# Mutating a nanobody against a Rhizoctonia solani DUF6593 domain-containing protein

Target, the DUF6593 domain-containing protein: MSMGPSFLTVHERSNGDIGLVLPNQTTDMYVLRASAKPGPKGSRSTQDIVRCKDDTVLASIAWIDPKKDMIKIEKAAYMSEGECCGSWIRLVDAWKSASPTKGNCTEQFTGSDRRSYEWKLELRNLRKLYAPDRAEHIAVETQFTPKGHVLEMNPVDCVGVGEMLYVTLLVGLARRRHKRRHGLPGAVSRVVENVLFM

Starting nanobody, numbered sequentially along the chain: QVQLQESGGGLEQPGGSLRLSCATSGVLSDFAMIGWYRQAPGKQRELVATFVEFIGILYADFVEGRFTISRDNAKNTVYLQMNGLRPEDTAVYYCHAQKVDYKKSGIPKYWGQGTQVTVSS

A model of the two together, with the target as the first chain:
């Protein structure tokens, strides 16, 4: 099959949204944004992952504290007909560690085809998506490229994962950003504070 | 369980045009992927153009803007408008679909019988 890879670019917008855009387009296909609806009890804030074409919420994240953060994945994220209300579950429970090894983190999830897919951290800023029963990756997220922050994928190979590709990409981005803003400062930051540096 | 029937192939001169049709027995919005592949004699089947539900429309690089995929949801029909035909476009063109079945693991794949496109030299 002679088809070049497709790229989506990842954009953090000035209002805090995270948008996914195809090259040469100006419109987000999917967006992580502040939710209009309150989250479960204890939520400090709630964000939605939205399909922009029809403004459908595919998943919601409720930020409570690092151990109690929650996610709700809607049935619409699995290309399912009809309305289906997901249940709030702990965010850490939605992401399963399959085989943690030195320097490698893996996150398993169910694709639209009900098969188990896995994101693997291969390098510091390089995550690869794997389908079951394949040795080759089907998508790659790279934070620092000449085109910026991108998701590169072979779309035909990703048909089975479906929109869960974008949901899981955005959840991962939301978790990292939330940890940076509300987690413990890095060791460098604490060293600077001890020296009374700005 | 899903039937795909192509039509519209034929013989054309270089630079000419053809419009292929694929009538489906299913609702177009139910397909995760629906579009066109082609196979020339002695070559492997290759993607030409397709809708992928969560991405949109994809074209193979060799199309170079000459072909346009479209659909009519009311008629459950997908079209391939082929302009600027070249002898190397000579092939059997197949309608191809993949439909999510939430009761099964995986994605069933469907193929039509194919329609011949011949571009004379």

All structures and outcomes here were computed, not measured.

## Candidate 1

V52G+Y102A shortened two binder residues: Val52 in CDR2, which grazed target Pro155 and Val159, and Tyr102 in CDR3, whose backbone hydrogen-bonded to target Arg114. The predicted consequence was greatly weakened binding, so the starting design remained the lead. No reliable pose emerged, and neither mutation could be singled out.

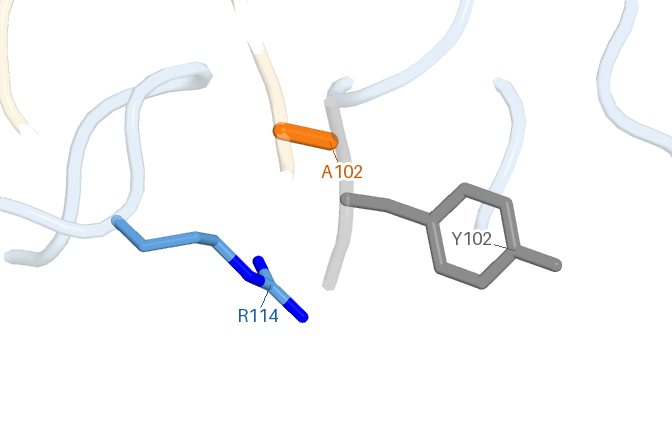
Y102A beside target Arg114, with the old side chain gray, the new one orange and the target blue. Dashes in these pictures mark polar contacts in a single prediction; the text goes by what most predictions agree on, which may be fewer bonds.

## Candidate 2

A32S+G106T changed Ala32 in CDR1, which rested against target Met79, and Gly106 in CDR3, which shared a backbone-to-backbone hydrogen bond with target Asp113. The variant was predicted to bind far worse and was dropped. It could not be placed with confidence. Branched threonine may have distorted the loop, or serine may have suited the greasy methionine poorly.

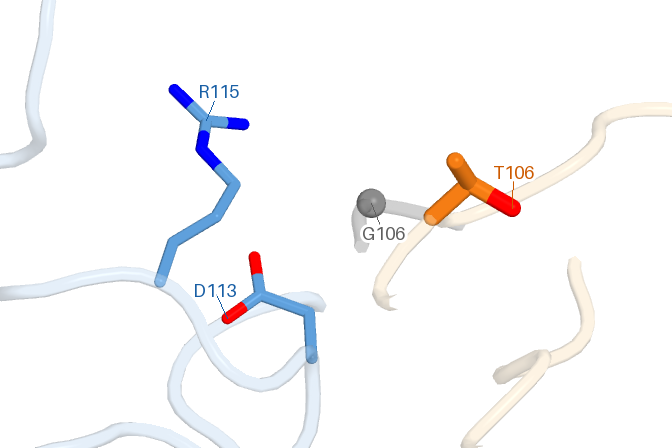
G106T laid onto the earlier pose, near target Asp113 and Arg115.

## Candidate 3

Y102Q+K104L replaced Tyr102, backbone-bonded to target Arg114, and Lys104, which skimmed target Asp113 and Arg114. Once both were introduced, the modelled binder was neither tighter nor weaker, and the lead stood. Gln102 kept the bond, which needs no particular side chain, and touched target Ser80. Leu104 stayed peripheral.

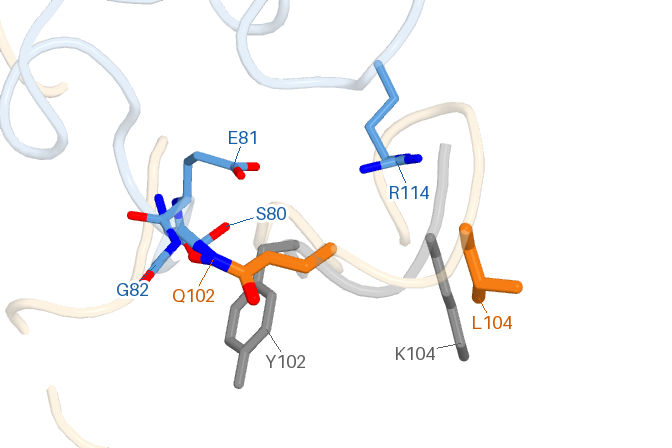
Y102Q+K104L near target Ser80, Glu81 and Arg114.

## Candidate 4

I57T+S105P altered Ile57 in CDR2, which had no lasting target contact, and Ser105 in CDR3, which brushed target Asp113, Arg114 and Arg115. With this pair, predicted affinity rose, and the variant became the current lead.

Thr57 stayed unengaged, while Pro105 settled against target Arg114. Binder Asp101 gained a backbone hydrogen bond to that arginine, and Val52 and Tyr102 packed against target Val159 and Ser80, respectively. Proline may have reseated the loop, though its effect was not isolated.

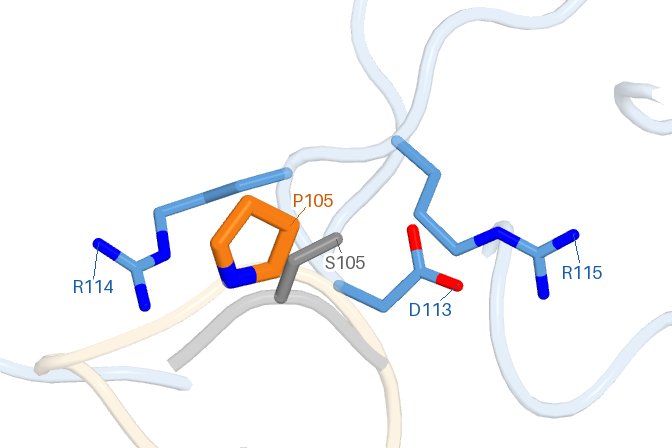
S105P beside target Asp113, Arg114 and Arg115.

## Candidate 5

Y59R+G106A changed Tyr59 in CDR2, which scarcely reached target Met3, and Gly106, the backbone partner of target Asp113. Versus the current lead, the variant was predicted to be much the weaker binder and was discarded. Arg59 stayed marginal, but Ala106 lost the hydrogen bond, and binder Asp101 lost its bond to target Arg114. The loop may need a backbone shape that glycine adopts most easily.

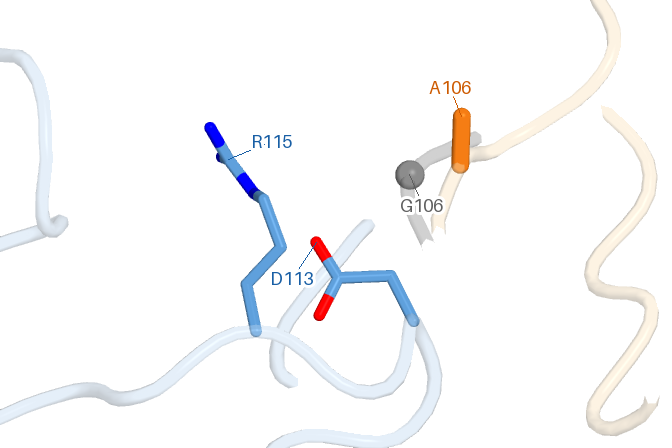
G106A near target Asp113 and Arg115.

## Candidate 6

F54Y+P105E replaced Pro105, which lay against target Arg114, and Phe54 in CDR2, which nestled among target Cys158, Val159, Gly162, Glu163 and Tyr166. The computed consequence was weakened binding, and neither mutation was kept.

Tyr54 retained a backbone hydrogen bond to target Tyr166 but now packed against target Arg51, Met79 and Glu163. Glu105 shifted to target Arg115. The added hydroxyl perhaps fitted poorly in the ring's largely nonpolar site, though glutamate may also have contributed.

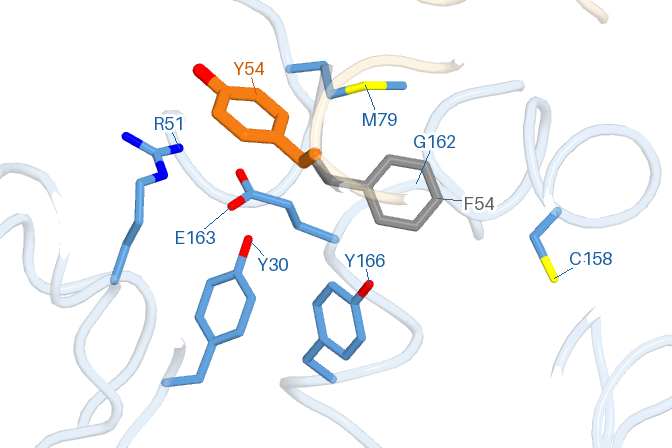
F54Y among target Arg51, Met79, Cys158, Glu163 and Tyr166.

## Candidate 7

Y102R+P105G changed Tyr102, now against target Ser80 and Glu81, and Pro105, against target Arg114. The variant was predicted to bind about as well and was not adopted. Arg102 kept the backbone bond to target Arg114 and reached target Met79. Gly105 made little contact, but binder Lys103 gained a backbone bond to target Arg114, possibly compensating. Proline thus seemed dispensable in this pairing.

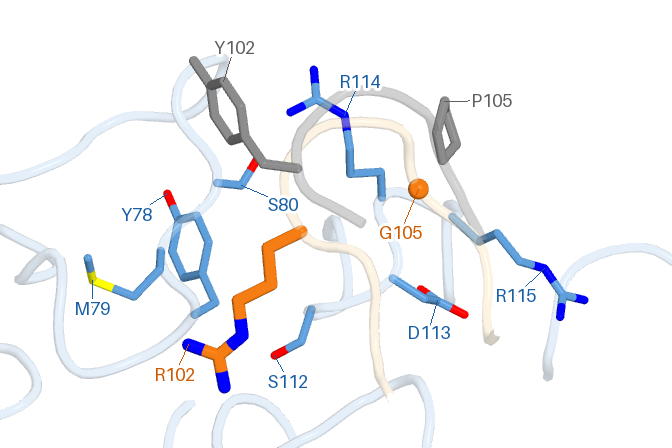
Y102R+P105G near target Met79, Ser80, Asp113 and Arg114.

## Candidate 8

Y102W enlarged the ring that touched target Ser80 and Glu81. Once it was introduced, the binder was expected to be neither tighter nor weaker, so tyrosine stayed. Trp102 gave up that packing but kept the backbone bond to target Arg114, suggesting that the side-chain contacts mattered little.

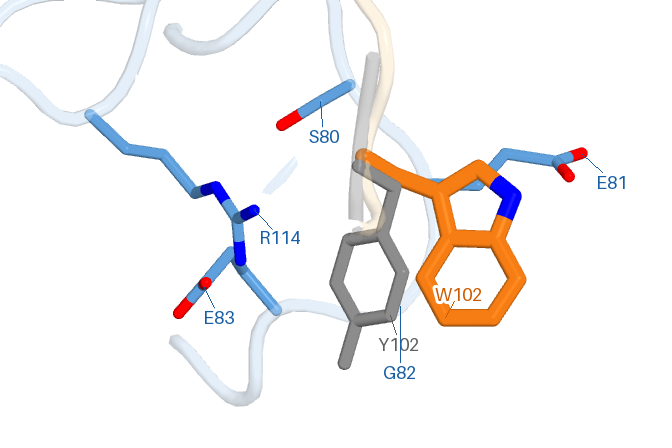
Y102W beside target Ser80, Glu81 and Arg114.

## Candidate 9

V100I+Y102A lengthened Val100 in CDR3, which touched target Met79 and Ser80, and trimmed Tyr102, which touched target Ser80 and Glu81. With these mutations, computed affinity rose, and both were carried forward.

Ile100 additionally reached target Ser112, and Ala102 preserved the backbone bond to target Arg114. Isoleucine's extra carbon plausibly filled spare room, although removing the ring might also have helped. Alanine's acceptability here cast suspicion on V52G in candidate 1.

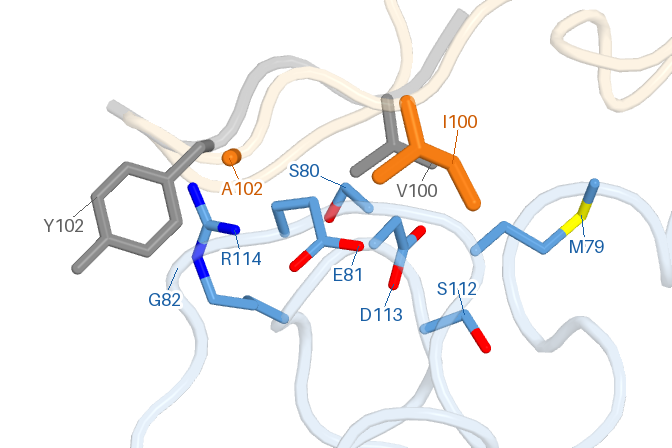
V100I+Y102A near target Met79, Ser80, Ser112 and Arg114.

## Candidate 10

A32L+F54M enlarged Ala32, beside target Met79, and replaced Phe54, which touched several target residues from Cys158 to Tyr166. Versus the current lead, the variant was modelled as a far weaker binder and was rejected.

Met54 moved to target Met29, Tyr30 and Lys53, losing the backbone bond to target Tyr166. Leu32 reached target Val159, while binder Val52 lost that contact. Both the missing flat ring and crowding by leucine were plausible causes.

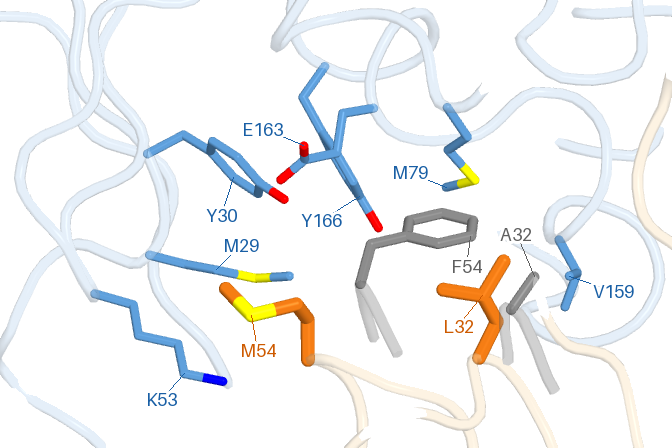
A32L+F54M among target Met29, Tyr30, Lys53, Met79, Val159 and Tyr166.

## Candidate 11

L58Q+G106R changed Leu58 in CDR2, which lay against target Met3 and Pro155, and Gly106, bonded to target Asp113. The predicted consequence was weaker binding, leaving the lead unchanged. Gln58 kept both contacts and added a hydrogen bond to the backbone of target Gly4. Arg106 lost glycine's bond, making it the likelier liability.

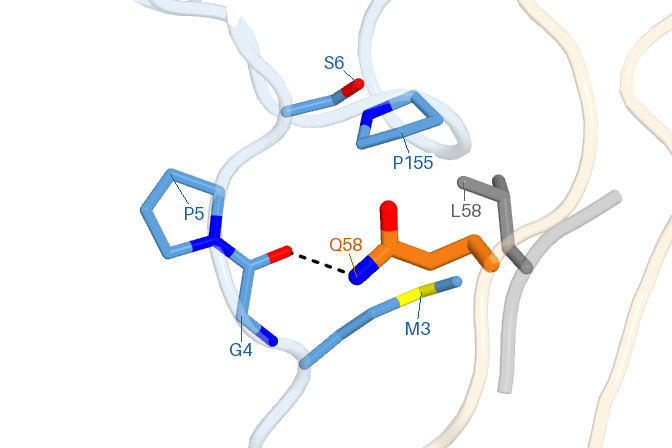
L58Q beside target Met3, Gly4 and Pro155.

## Candidate 12

P105D put an acid in place of the proline resting on target Arg114. The variant was predicted to bind worse and was set aside. Asp105 formed a salt bridge with that arginine, while binder Asp101 lost its backbone bond to it. The charge pair apparently did not repay the lost packing and the cost of shedding water.

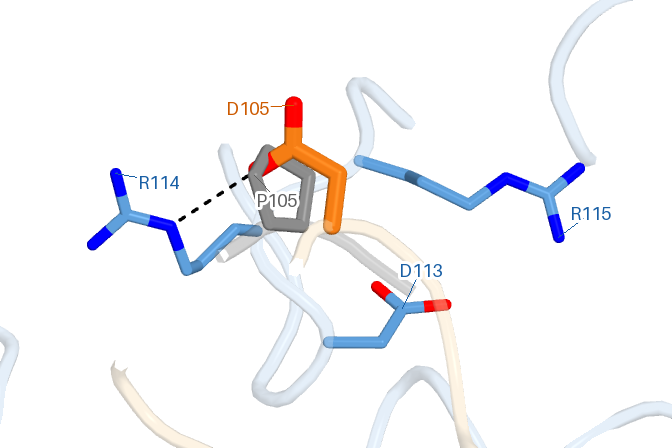
P105D near target Asp113, Arg114 and Arg115.

## Candidate 13

V52I added one carbon to Val52, which touched target Val159. Once it was introduced, the nanobody became a tighter binder in the prediction and took over as the current lead.

Ile52 spanned target Pro155, Val156 and Val159, and binder Phe54 gained target Met79. Fuller coverage of this hydrophobic helix probably explained the gain, which came even though binder Asp101 lost its backbone bond to target Arg114.

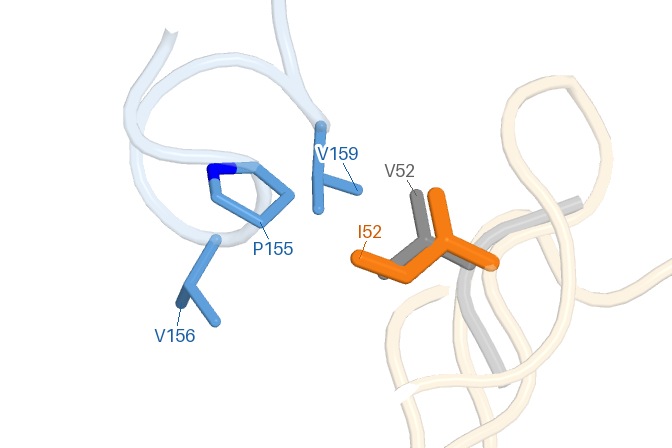
V52I beside target Pro155, Val156 and Val159.

## Candidate 14

D101K+G106P replaced Asp101, now only grazing target Arg114, and Gly106, still bonded to target Asp113. With this pair, predicted affinity fell, and the lead was retained. Lys101 merely brushed target Ser80, and Pro106 had no persistent contact. Proline restricts the backbone and lacks an amide hydrogen, either of which could have broken the bond.

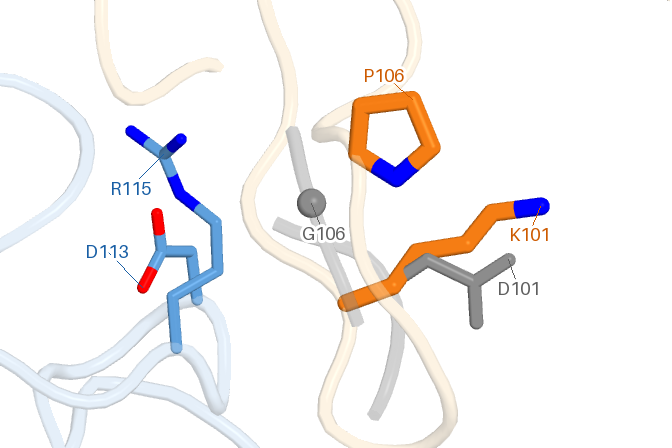
D101K+G106P near target Asp113 and Arg115.

## Candidate 15

I107L reshaped Ile107 in CDR3, which lightly touched target Asp113, Val159 and Gly160. Versus the current lead, the variant was predicted to be about as good a binder and was not taken up. Leu107 packed against target Val159, but this contact seemed to add little.

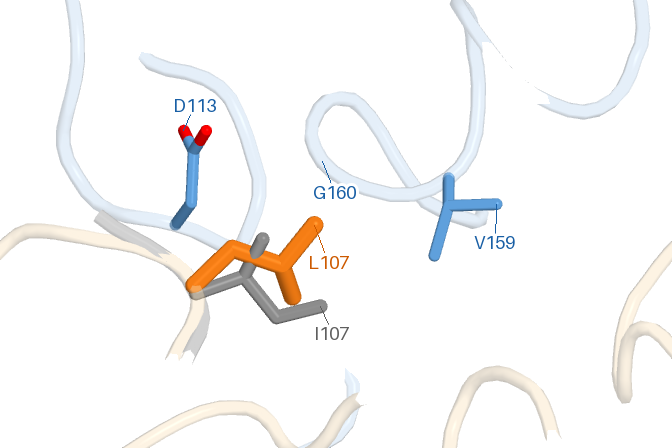
I107L beside target Asp113, Val159 and Gly160.

## Candidate 16

I52N+I107A changed Ile52, which covered target Pro155, Val156 and Val159, and Ile107, loosely near target Val159. The modelled consequence was sharply weakened binding, and both were discarded.

Asn52 traded its packing for a hydrogen bond to the backbone of target Pro155, while Ala107 stayed marginal. Binder Phe54 lost its packing against target Val159 and Tyr166, and CDR2 picked up target Pro23 and Asn24. A polar amide on the hydrophobic patch probably displaced the loop.

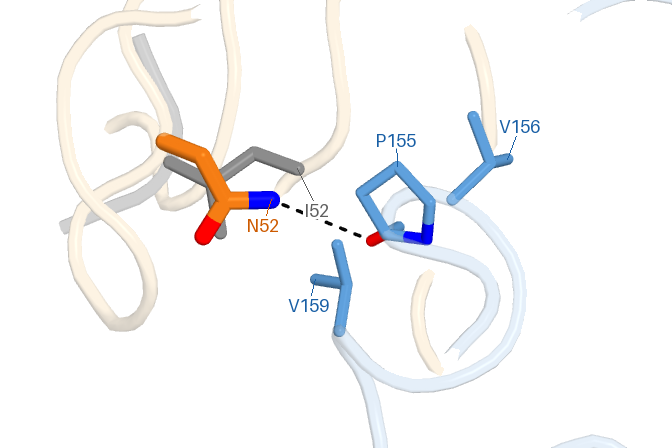
I52N near target Pro155, Val156 and Val159.

## Candidate 17

I52K+Y59L replaced Ile52, on the same helical patch, and Tyr59, at the fringe of target Met3. The variant was predicted to bind far worse and was dropped. No dependable pose was available to explain this, although burying lysine's charge against valines would likely be costly.

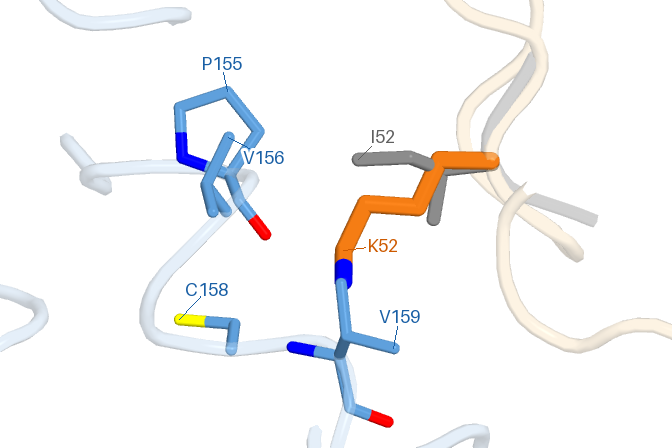
I52K laid onto the earlier pose, near target Pro155, Val156 and Val159.

## Candidate 18

E53K+L58F reversed the charge of Glu53 in CDR2, which touched target Met79, and enlarged Leu58, against target Met3 and Pro155. Once both were introduced, the predicted binder became weaker, and neither was kept.

Lys53 still touched target Met79, while Phe58 exchanged target Met3 for Ser6. Binder Phe54 lost packing against target Val159, Gly162 and Tyr166, suggesting that one or both mutations had unseated its ring.

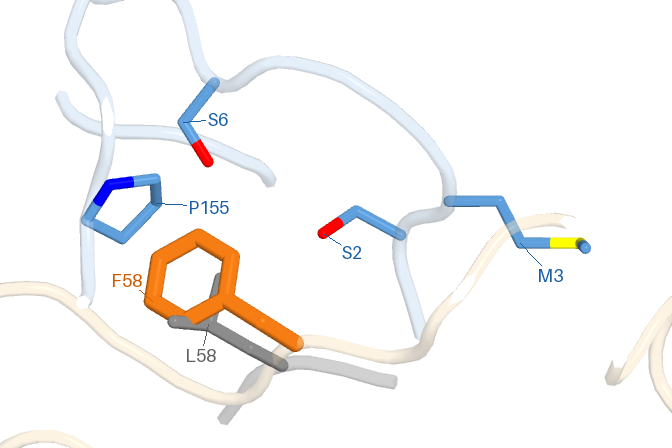
L58F beside target Met3, Ser6 and Pro155.

## The final design

Candidate 13 was the best overall, carrying V52I+I57T+V100I+Y102A+S105P. It was predicted to bind far better than the starting nanobody, with a confidently modelled interface.

Final sequence: QVQLQESGGGLEQPGGSLRLSCATSGVLSDFAMIGWYRQAPGKQRELVATFIEFIGTLYADFVEGRFTISRDNAKNTVYLQMNGLRPEDTAVYYCHAQKIDAKKPGIPKYWGQGTQVTVSS

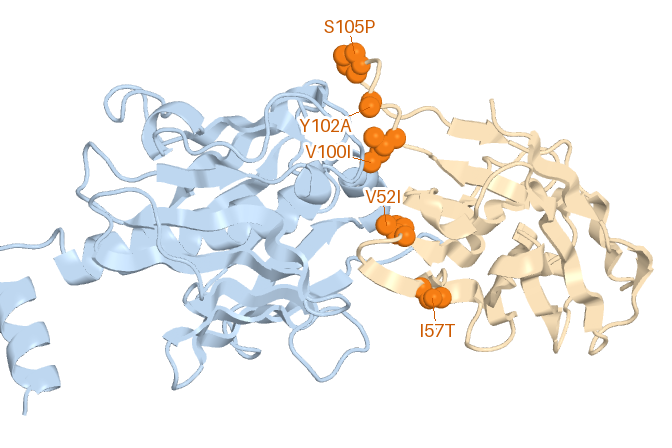
The final complex, with the target pale blue, the binder pale orange and the mutated side chains as orange spheres.

## What this target wanted

The predictions favored hydrophobic coverage of the target's Pro155 to Tyr166 stretch, chiefly by binder Ile52 and Phe54, supported by Met33, Ile55, Leu58 and Gln98. Isoleucine at 52 was the only gain isolated by a single mutation. Binder Leu47 and Leu58 also covered target Met3.

In CDR3, they favored Ile100 against target Met79 and Ser112, with backbone hydrogen bonds from position 102 to target Arg114 and from Gly106 to target Asp113. Position 102 tolerated very different side chains, and 105 accepted proline or, in one pairing, glycine.

The predictions argued against tiny, polar or charged residues at binder position 52, tyrosine or methionine at 54, acids at 105 and any tested replacement of Gly106, though most of that evidence came from paired mutations. Close nonpolar packing and an intact Gly106 backbone bond fared better than new side-chain hydrogen bonds or salt bridges.